Student: The target is an antitoxin from Rhizobium: MLPKFVTAFLKSSGNQGVVVMEHDGTHRVIVVDQEALREMSNPPRADETRLQQSIGAICEIATTKILRGGRSPHSRIAVSASDVAAWKLDQSKLH

The starting binder is an antibody Fv: VH: EVQLVQSGAEVKEPGSSVKVSCKASGGSFRKSAFSWVRQAPGQGLEWMGVIFPFFGTTNYAQKFQGRVTITADESTTTVYMELSSLRSDDTALYYCARISLVVDESDTLYSWLDPWGQGTLVTVSS VL: AIRMTQSPSSLSASVGDRVTITCRASQSIDIFLNWYQQKPGKAPKVLIYGASSLQSGVPSRFSGSGSGTDFTLTISRLQPEDFATYYCQQSYSSKWSFGGGTKVEIK

The predicted pose of the binder on its target:
């Protein structure tokens, strides 16, 4: 199931990216730290371009976290560098 | 400044289809979201559905599921709504509107419709 | 779908009156409720988002309150330009819905 992307932007502080997606009948806020963005790119960068290029992966990681844990349709979802690293490992095992 | 300009009024026969266009200017079309809302004469507002142009994904009100198709063309920054199997009670003013979004310091998402197009009158003759 | 019930469906009031319009959701929608004003022949215009946040350019005589299932829109001193139809709309669900509207008429 593809995530329903709504919007994405960097916070004004530049410390975090925000992705908004629809999941299970509500819109969810995903917060992505700088280290996660760097982990998703080669060479490592944490800017607006990397955020935009990584929307699909970020939504996939966030969906996995929603399905495996927590709940509350209004709590934000954090995506960390370790989340990205785990996701990359899972992708490589599909060989 | 975002503006939404819709196609002109239409008169349709029962059983036919109508496709209304909504051209967006200003802002980032790909990163925006758009809804269609209709209003029958003397009646209230009725939400029909939404499109998120980035992936082209849609969500429709249950009442219109199976009859409505919302599409987007990024090259022309135009959103379309097509309603099929028209009946006389589909006579209405059809609005497109952009979804405005704010995420506050607590990461709470607020969303609403702003701006709205001028509306397109679709009349289904009996 | 989340049903939104507005009351009253219409009301008559005089300039200067305090007007209160209510909106009830069929399930909790937290604070994810918007209010719109619509004048004849015009597209709706957002007044309040997130139950209580006033949109830029909207006069401070408009205020909103509530959470969960029960919400109110208040106009503290009704002006001639406030005679219109008012709609609530929930944005809690990814499938939105409007209330039936409240027509505010001059007495």
């Amino acid at each position: 199931m593809l995530p329903k992307f709504v919007t994405a932007f960097l916070k004004s502080s530049g410390n975090q990216g925000v992705v908004v997606m629809e999941h299970d009948g509500t819109h969810r806020v995903i917060v992505v730290d700088q280290e996660a963005l760097r982990e998703m790119s080669n060479p490592p960068r944490a800017d607006e371009t990397r955020l935009q290029q990584s929307i699909g992966a970020i939504c996939e990681i966030a969906t996995t976290k929603i399905l495996r844990g927590g709940r509350s349709p209004h709590s934000r979802i954090a995506v960390s560098a370790s989340d990205v690293a785990a996701w990359k490992l899972d992708q490589s095992k599909l060989h | 400044e975002v503006q939404l300009v819709q196609s002109g009024a239409e008169v349709k026969e029962p059983g036919s289809s109508v496709k209304v266009s909504c051209k967006a200017s200003g802002g980032s079309f790909r990163k925006s979201a758009f809804s269609w809302v209709r209003q029958a004469p003397g009646q209230g507002l009725e939400w029909m559905g939404v499109i998120f142009p980035f992936f082209g994904t849609t969500n429709y009100a249950q009442k219109f599921q199976g009859r409505v198709t919302i599409t987007a063309d990024e090259s022309t920054t135009t959103v379309y709504m097509e309603l099929s199997s028209l009946r006389s009670d589909d006579t209405a003013l059809y609005y497109c509107a952009r979804i405005s979004l704010v995420v506050d310091e607590s990461d709470t998402l607020y969303s609403w419709l702003d701006p709205w197009g001028q509306g397109t009158l679709v009349t289904v003759s009996s | 779908a989340i049903r939104m019930t507005q009351s009253p469906s219409s009301l008559s009031a005089s300039v200067g009156d305090r007007v209160t319009i209510t909106c009830r959701a069929s399930q909790s929608i937290d604070i994810f409720l918007n209010w719109y004003q619509q004048k004849p022949g015009k597209a709706p215009k957002v007044l309040i988002y997130g139950a209580s946040s006033l949109q830029s350019g909207v006069p401070s005589r408009f205020s909103g309150s509530g959470s969960g299932t029960d919400f109110t829109l208040t106009i503290s001193r009704l002006q001639p330009e406030d005679f219109a139809t008012y709609y609530c709309q929930q944005s809690y669900s990814s499938k939105w819905s409007f209330g039936g509207g409240t027509k505010v008429e001059i007495k």

Where do they meet?

Tutor: On the target's strands around F5, F9, V20 and H27, flanked by helix residues E48 and I55 and loop residues K11, H74 and R76. Target residues carry no prefix, while H: and L: mark the binder's heavy and light chains, each numbered sequentially. Every structure and outcome here is a model's prediction, not a measurement. Each mutant is built on the best design so far, the template.

Student: Does H:T58S enhance binding?

Tutor: No, predicted binding falls sharply. H:T58, in CDR-H2, hydrogen-bonds to K4 through its backbone, and the mutant has no reliable pose. Serine keeps that backbone, so the contacts don't explain the loss.

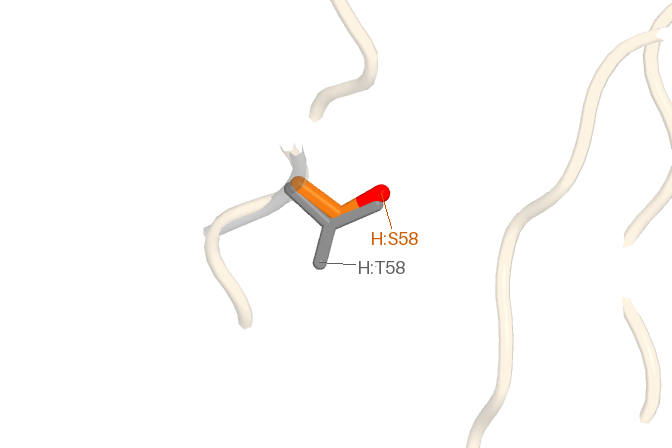
H:T58S, with no target residue near enough to draw; close-ups show old side chains in gray, new ones in orange and target residues in blue. Only one of the repeated predictions is pictured each time, with dashes for its possible hydrogen bonds; the text goes by what most predictions agree on, which may be fewer bonds.

Student: Do H:T57S, H:L109Q and L:S94Y together leave binding unchanged?

Tutor: No, modelled binding goes far down. H:T57 rests against K4, H:L109 against V20 and H27, and L:S94 hydrogen-bonds to E22 and G25. The mutant finds no dependable placement. Polar glutamine may suit V20 poorly, but no single mutation can be blamed.

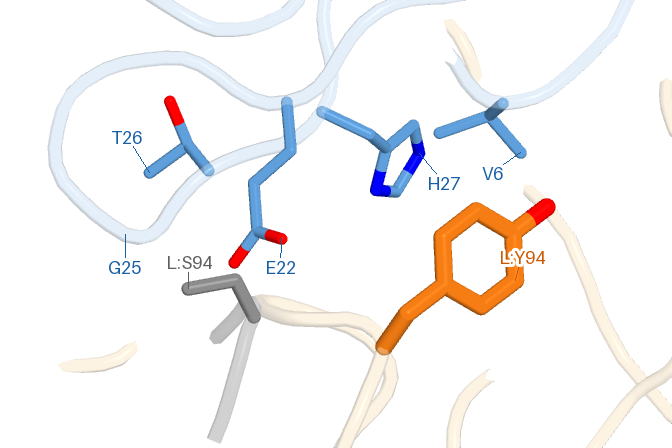
L:S94Y with V6, E22, G25, T26 and H27.

Student: True or false: H:K31N, H:D107E and L:Y92F would cost some binding.

Tutor: True, binding is predicted to drop. H:N31 gives up the salt bridge to E48 and only grazes F5 and V6. H:E107 keeps the bridges to K11 and R76, and L:F92 stays on H74. The pose also shifts, pulling H:F54 off F5 and I55, so the cause is hard to assign.

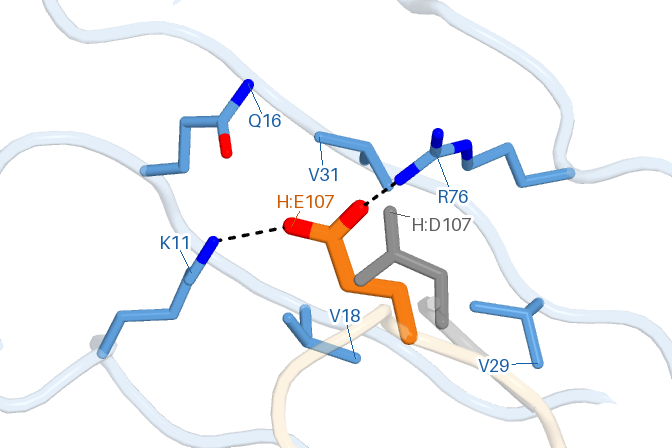
H:D107E with K11, V31 and R76.

Student: Is H:F54T affinity-enhancing, affinity-reducing or neutral?

Tutor: Neutral, by prediction, so the template stays. This CDR-H2 ring lies against F5 and I55, whereas threonine reaches only F5. The I55 contact seems dispensable.

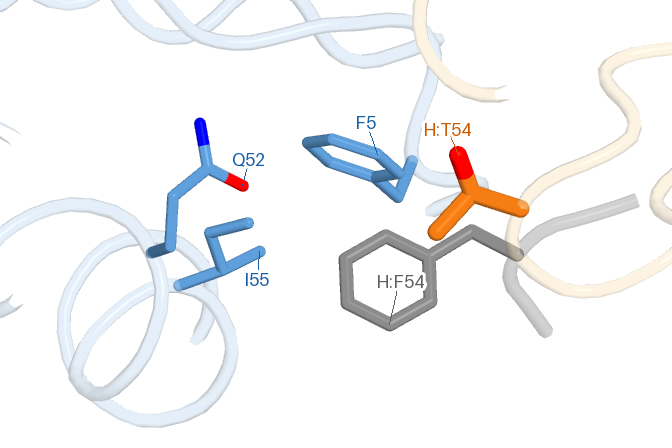
H:F54T with F5, Q52 and I55.

Student: True or false: with H:L101V, H:D107G and L:S94L, the mutant binds less tightly than the template.

Tutor: True, it is expected to bind far less tightly. In the template, H:L101 touches T7, H:D107 pairs with K11 and R76, and L:S94 bonds to E22. No trustworthy pose emerges. Glycine cannot form salt bridges, nor leucine a side-chain hydrogen bond, and either could matter.

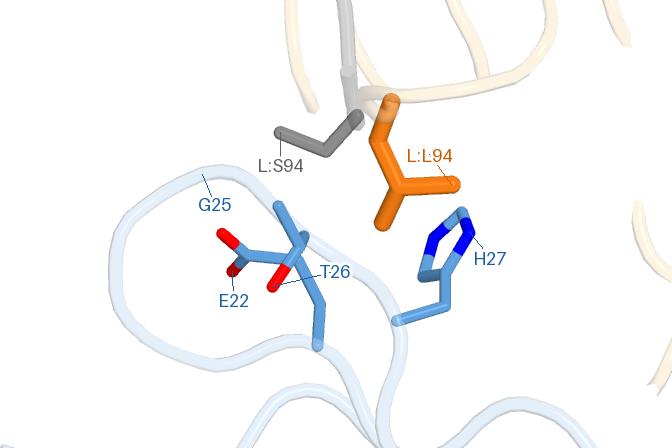
L:S94L with E22, G25, T26 and H27.

Student: Does H:L109V improve binding?

Tutor: No, it greatly reduces computed binding. This CDR-H3 leucine lies across V20 and H27, and with valine the model cannot place the binder confidently. Valine is also hydrophobic, but shorter and branched nearer the backbone, so reach and shape probably matter.

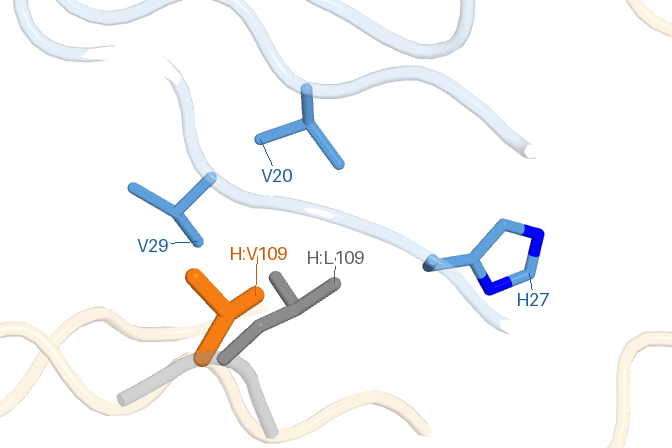
H:L109V with V20, H27 and V29.

Student: Does H:F55G leave binding as it is?

Tutor: No, predicted binding goes up greatly, and this becomes the template. The ring sits against F5 and I55, while glycine merely brushes F5 and V6. But its CDR-H2 neighbours gain: H:F52 reaches H27, H:F54 reaches A8, and H:T57 trades its K4 contact for a hydrogen bond to the F5 backbone. Less bulk, or more backbone freedom, may let the loop settle against the strand.

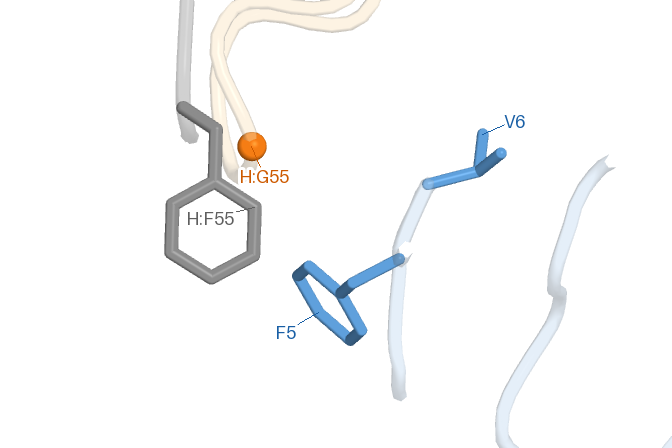
H:F55G with F5 and V6.

Student: True or false: L:S94K would give up some binding.

Tutor: False; modelled binding is retained, and the template stays. In CDR-L3, serine's bonds to E22 and G25 give way to lysine's salt bridge and hydrogen bond with D24. The pose shifts, and H:K31 loses its bridge to E48. The gains and losses may cancel.

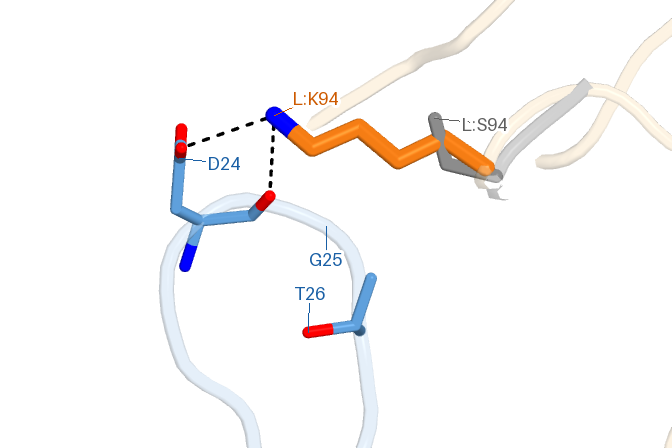
L:S94K with D24, G25 and T26.

Student: How would you classify H:K31Y?

Tutor: As strongly affinity-reducing in the prediction. Tyrosine in CDR-H1 hydrogen-bonds to Q52 and, through its backbone, to T7, but cannot pair with the charge of E48. Losing that bridge probably contributes, though the previous mutant loses it without net harm, so the ring may also fit poorly.

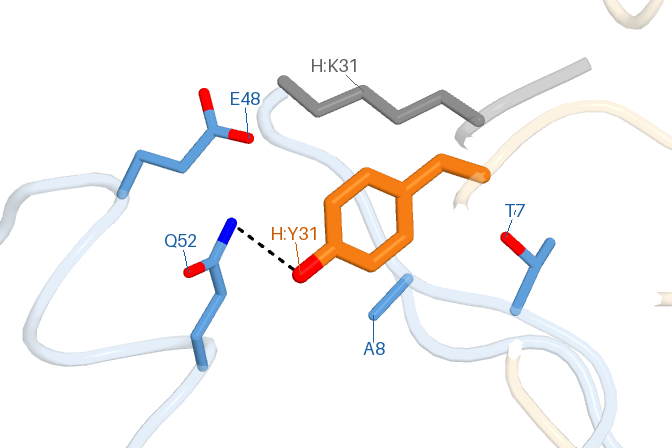
H:K31Y with T7, A8, E48 and Q52.

Student: True or false: the H:F54M mutant binds less tightly than the template.

Tutor: False; it is predicted to bind more tightly and becomes the template. Methionine keeps the ring's contacts with F5, A8 and Q52, exchanging I55 for T7. H:R30 also gains a hydrogen bond to Q52, and H:L101 meets F9. A long, flexible side chain may follow the strand better than a rigid ring or a short threonine.

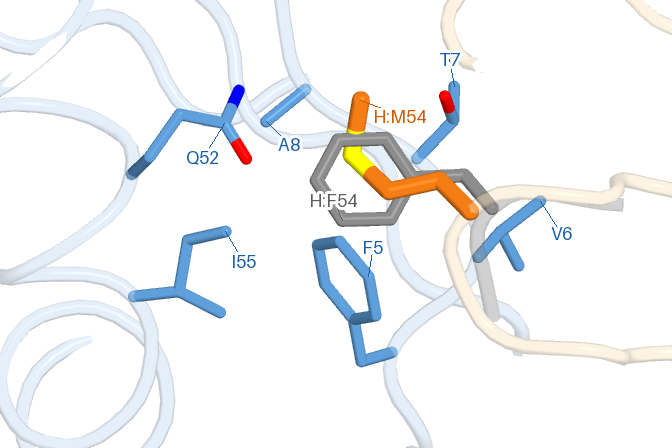
H:F54M with F5, T7, A8, Q52 and I55.

Student: Does H:F52Y strengthen binding?

Tutor: No, expected binding is essentially unaltered, and the template stays. Both rings lie against V6, T7 and H27, and the added hydroxyl finds no evident partner.

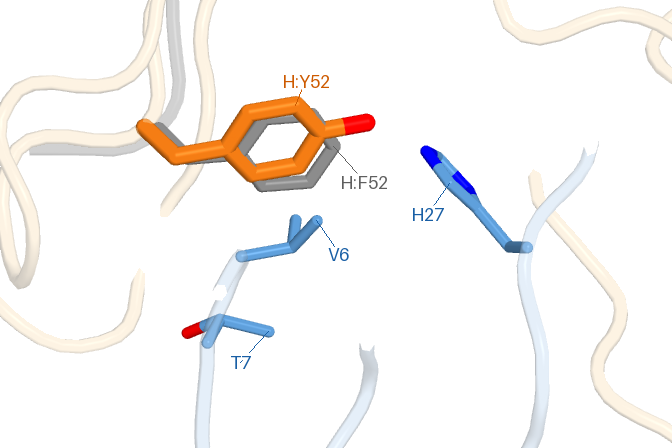
H:F52Y with V6, T7 and H27.

Student: Is binding unchanged by H:F52L?

Tutor: No, computed binding drops steeply. Leucine loses all three of the ring's partners and touches E22 instead. The pose moves, H:M54 leaves T7 and A8, and H:R30 lets go of Q52. Since tyrosine is tolerated, a flat aromatic face seems to anchor this loop.

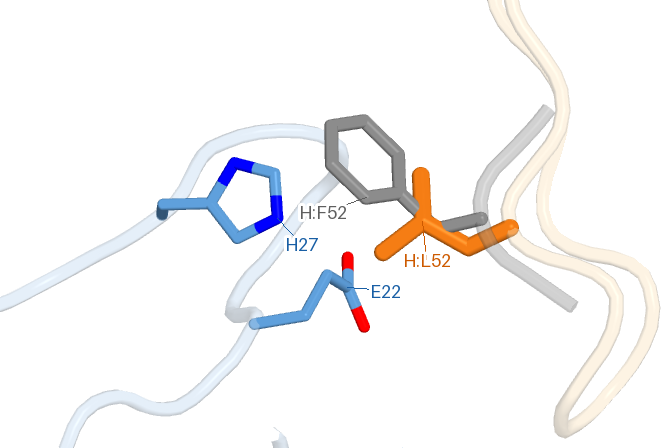
H:F52L with E22 and H27.

Student: True or false: H:T57E, H:L101G and H:D107I would sacrifice some binding.

Tutor: True, much of the predicted binding is lost. The template has H:T57 bonded to the F5 backbone, H:L101 against F9, and H:D107 bridging K11 and R76. The mutant has no reliable pose. Isoleucine cannot balance those positive charges, but all three changes are suspect.

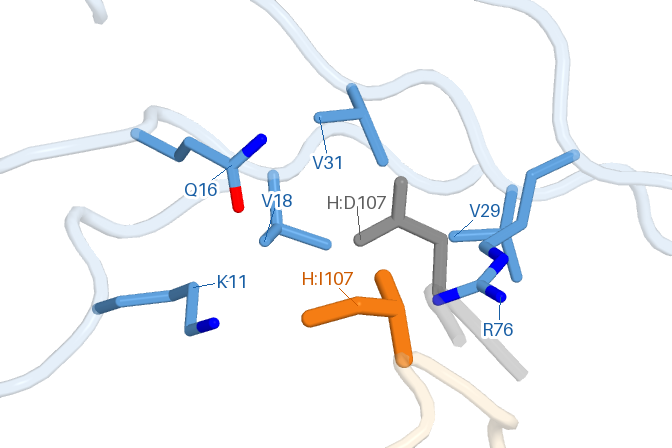
H:D107I with K11, V18, V29, V31 and R76.

Student: Would H:R30N, H:F52L and H:D107G together be enhancing, reducing or neutral?

Tutor: Heavily affinity-reducing, the model says. They replace the arginine bonded to Q52, the ring on V6, T7 and H27, and the aspartate paired with K11 and R76, leaving no credible pose. H:F52L is damaging alone, so this says little about the other two.

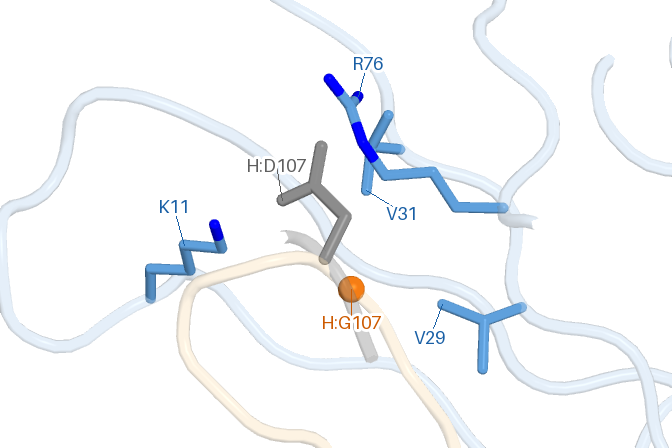
H:D107G with K11, V29, V31 and R76.

Student: True or false: with H:S111M, L:S94T and L:W96F, the mutant binds less tightly than the template.

Tutor: False; modelled binding is tighter, making this the template. H:M111 in CDR-H3 reaches H27, where serine has no lasting contact. L:T94 loses the E22 hydrogen bond but keeps the backbone bond to G25 and lies against G25, T26 and H27. Neither residue at L:96 steadily touches the target, and H:L101 leaves F9. Fuller packing around H27 may help, but the credit belongs to the group.

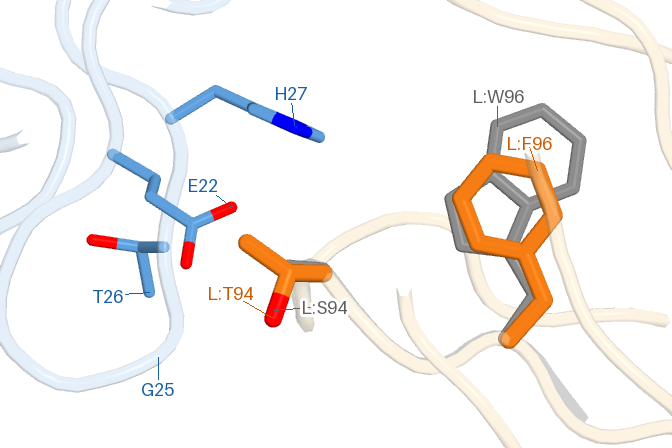
L:S94T and L:W96F with E22, G25, T26 and H27.

Student: Which design is best overall?

Tutor: That last mutant, carrying H:F54M, H:F55G, H:S111M, L:S94T and L:W96F. It has a confidently modelled interface and is predicted to bind far better than the start: VH: EVQLVQSGAEVKEPGSSVKVSCKASGGSFRKSAFSWVRQAPGQGLEWMGVIFPMGGTTNYAQKFQGRVTITADESTTTVYMELSSLRSDDTALYYCARISLVVDESDTLYMWLDPWGQGTLVTVSS VL: AIRMTQSPSSLSASVGDRVTITCRASQSIDIFLNWYQQKPGKAPKVLIYGASSLQSGVPSRFSGSGSGTDFTLTISRLQPEDFATYYCQQSYSTKFSFGGGTKVEIK

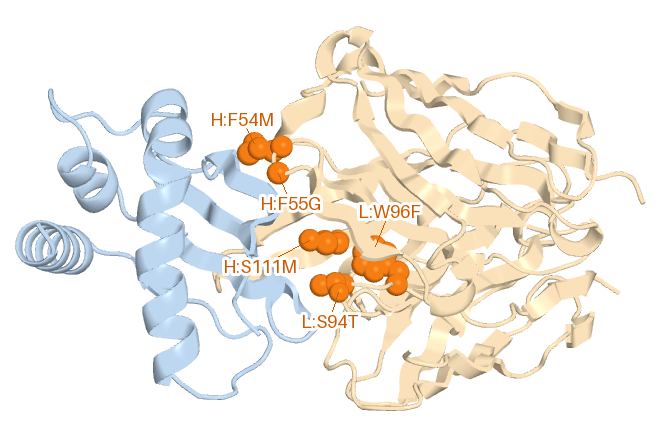
The final complex, with the target pale blue, the binder pale orange and side chains that differ from the start as orange spheres.

Student: So what does this target want?

Tutor: The predictions favor close packing along its strands: an aromatic ring at H:52 against V6, T7 and H27, flexible methionine at H:54 along F5 to A8, glycine at H:55, and leucine at H:109 on V20 and V29. Methionine at H:111 and threonine at L:94 suit the H27 region, though that evidence is joint.

At the edges, they favor keeping positive H:K31 opposite E48, H:R30 near Q52, and an acid at H:107 between K11 and R76, although the last two are never changed alone. They argue against phenylalanine at H:55, leucine at H:52, tyrosine at H:31, and even the mild-looking H:L109V and H:T58S.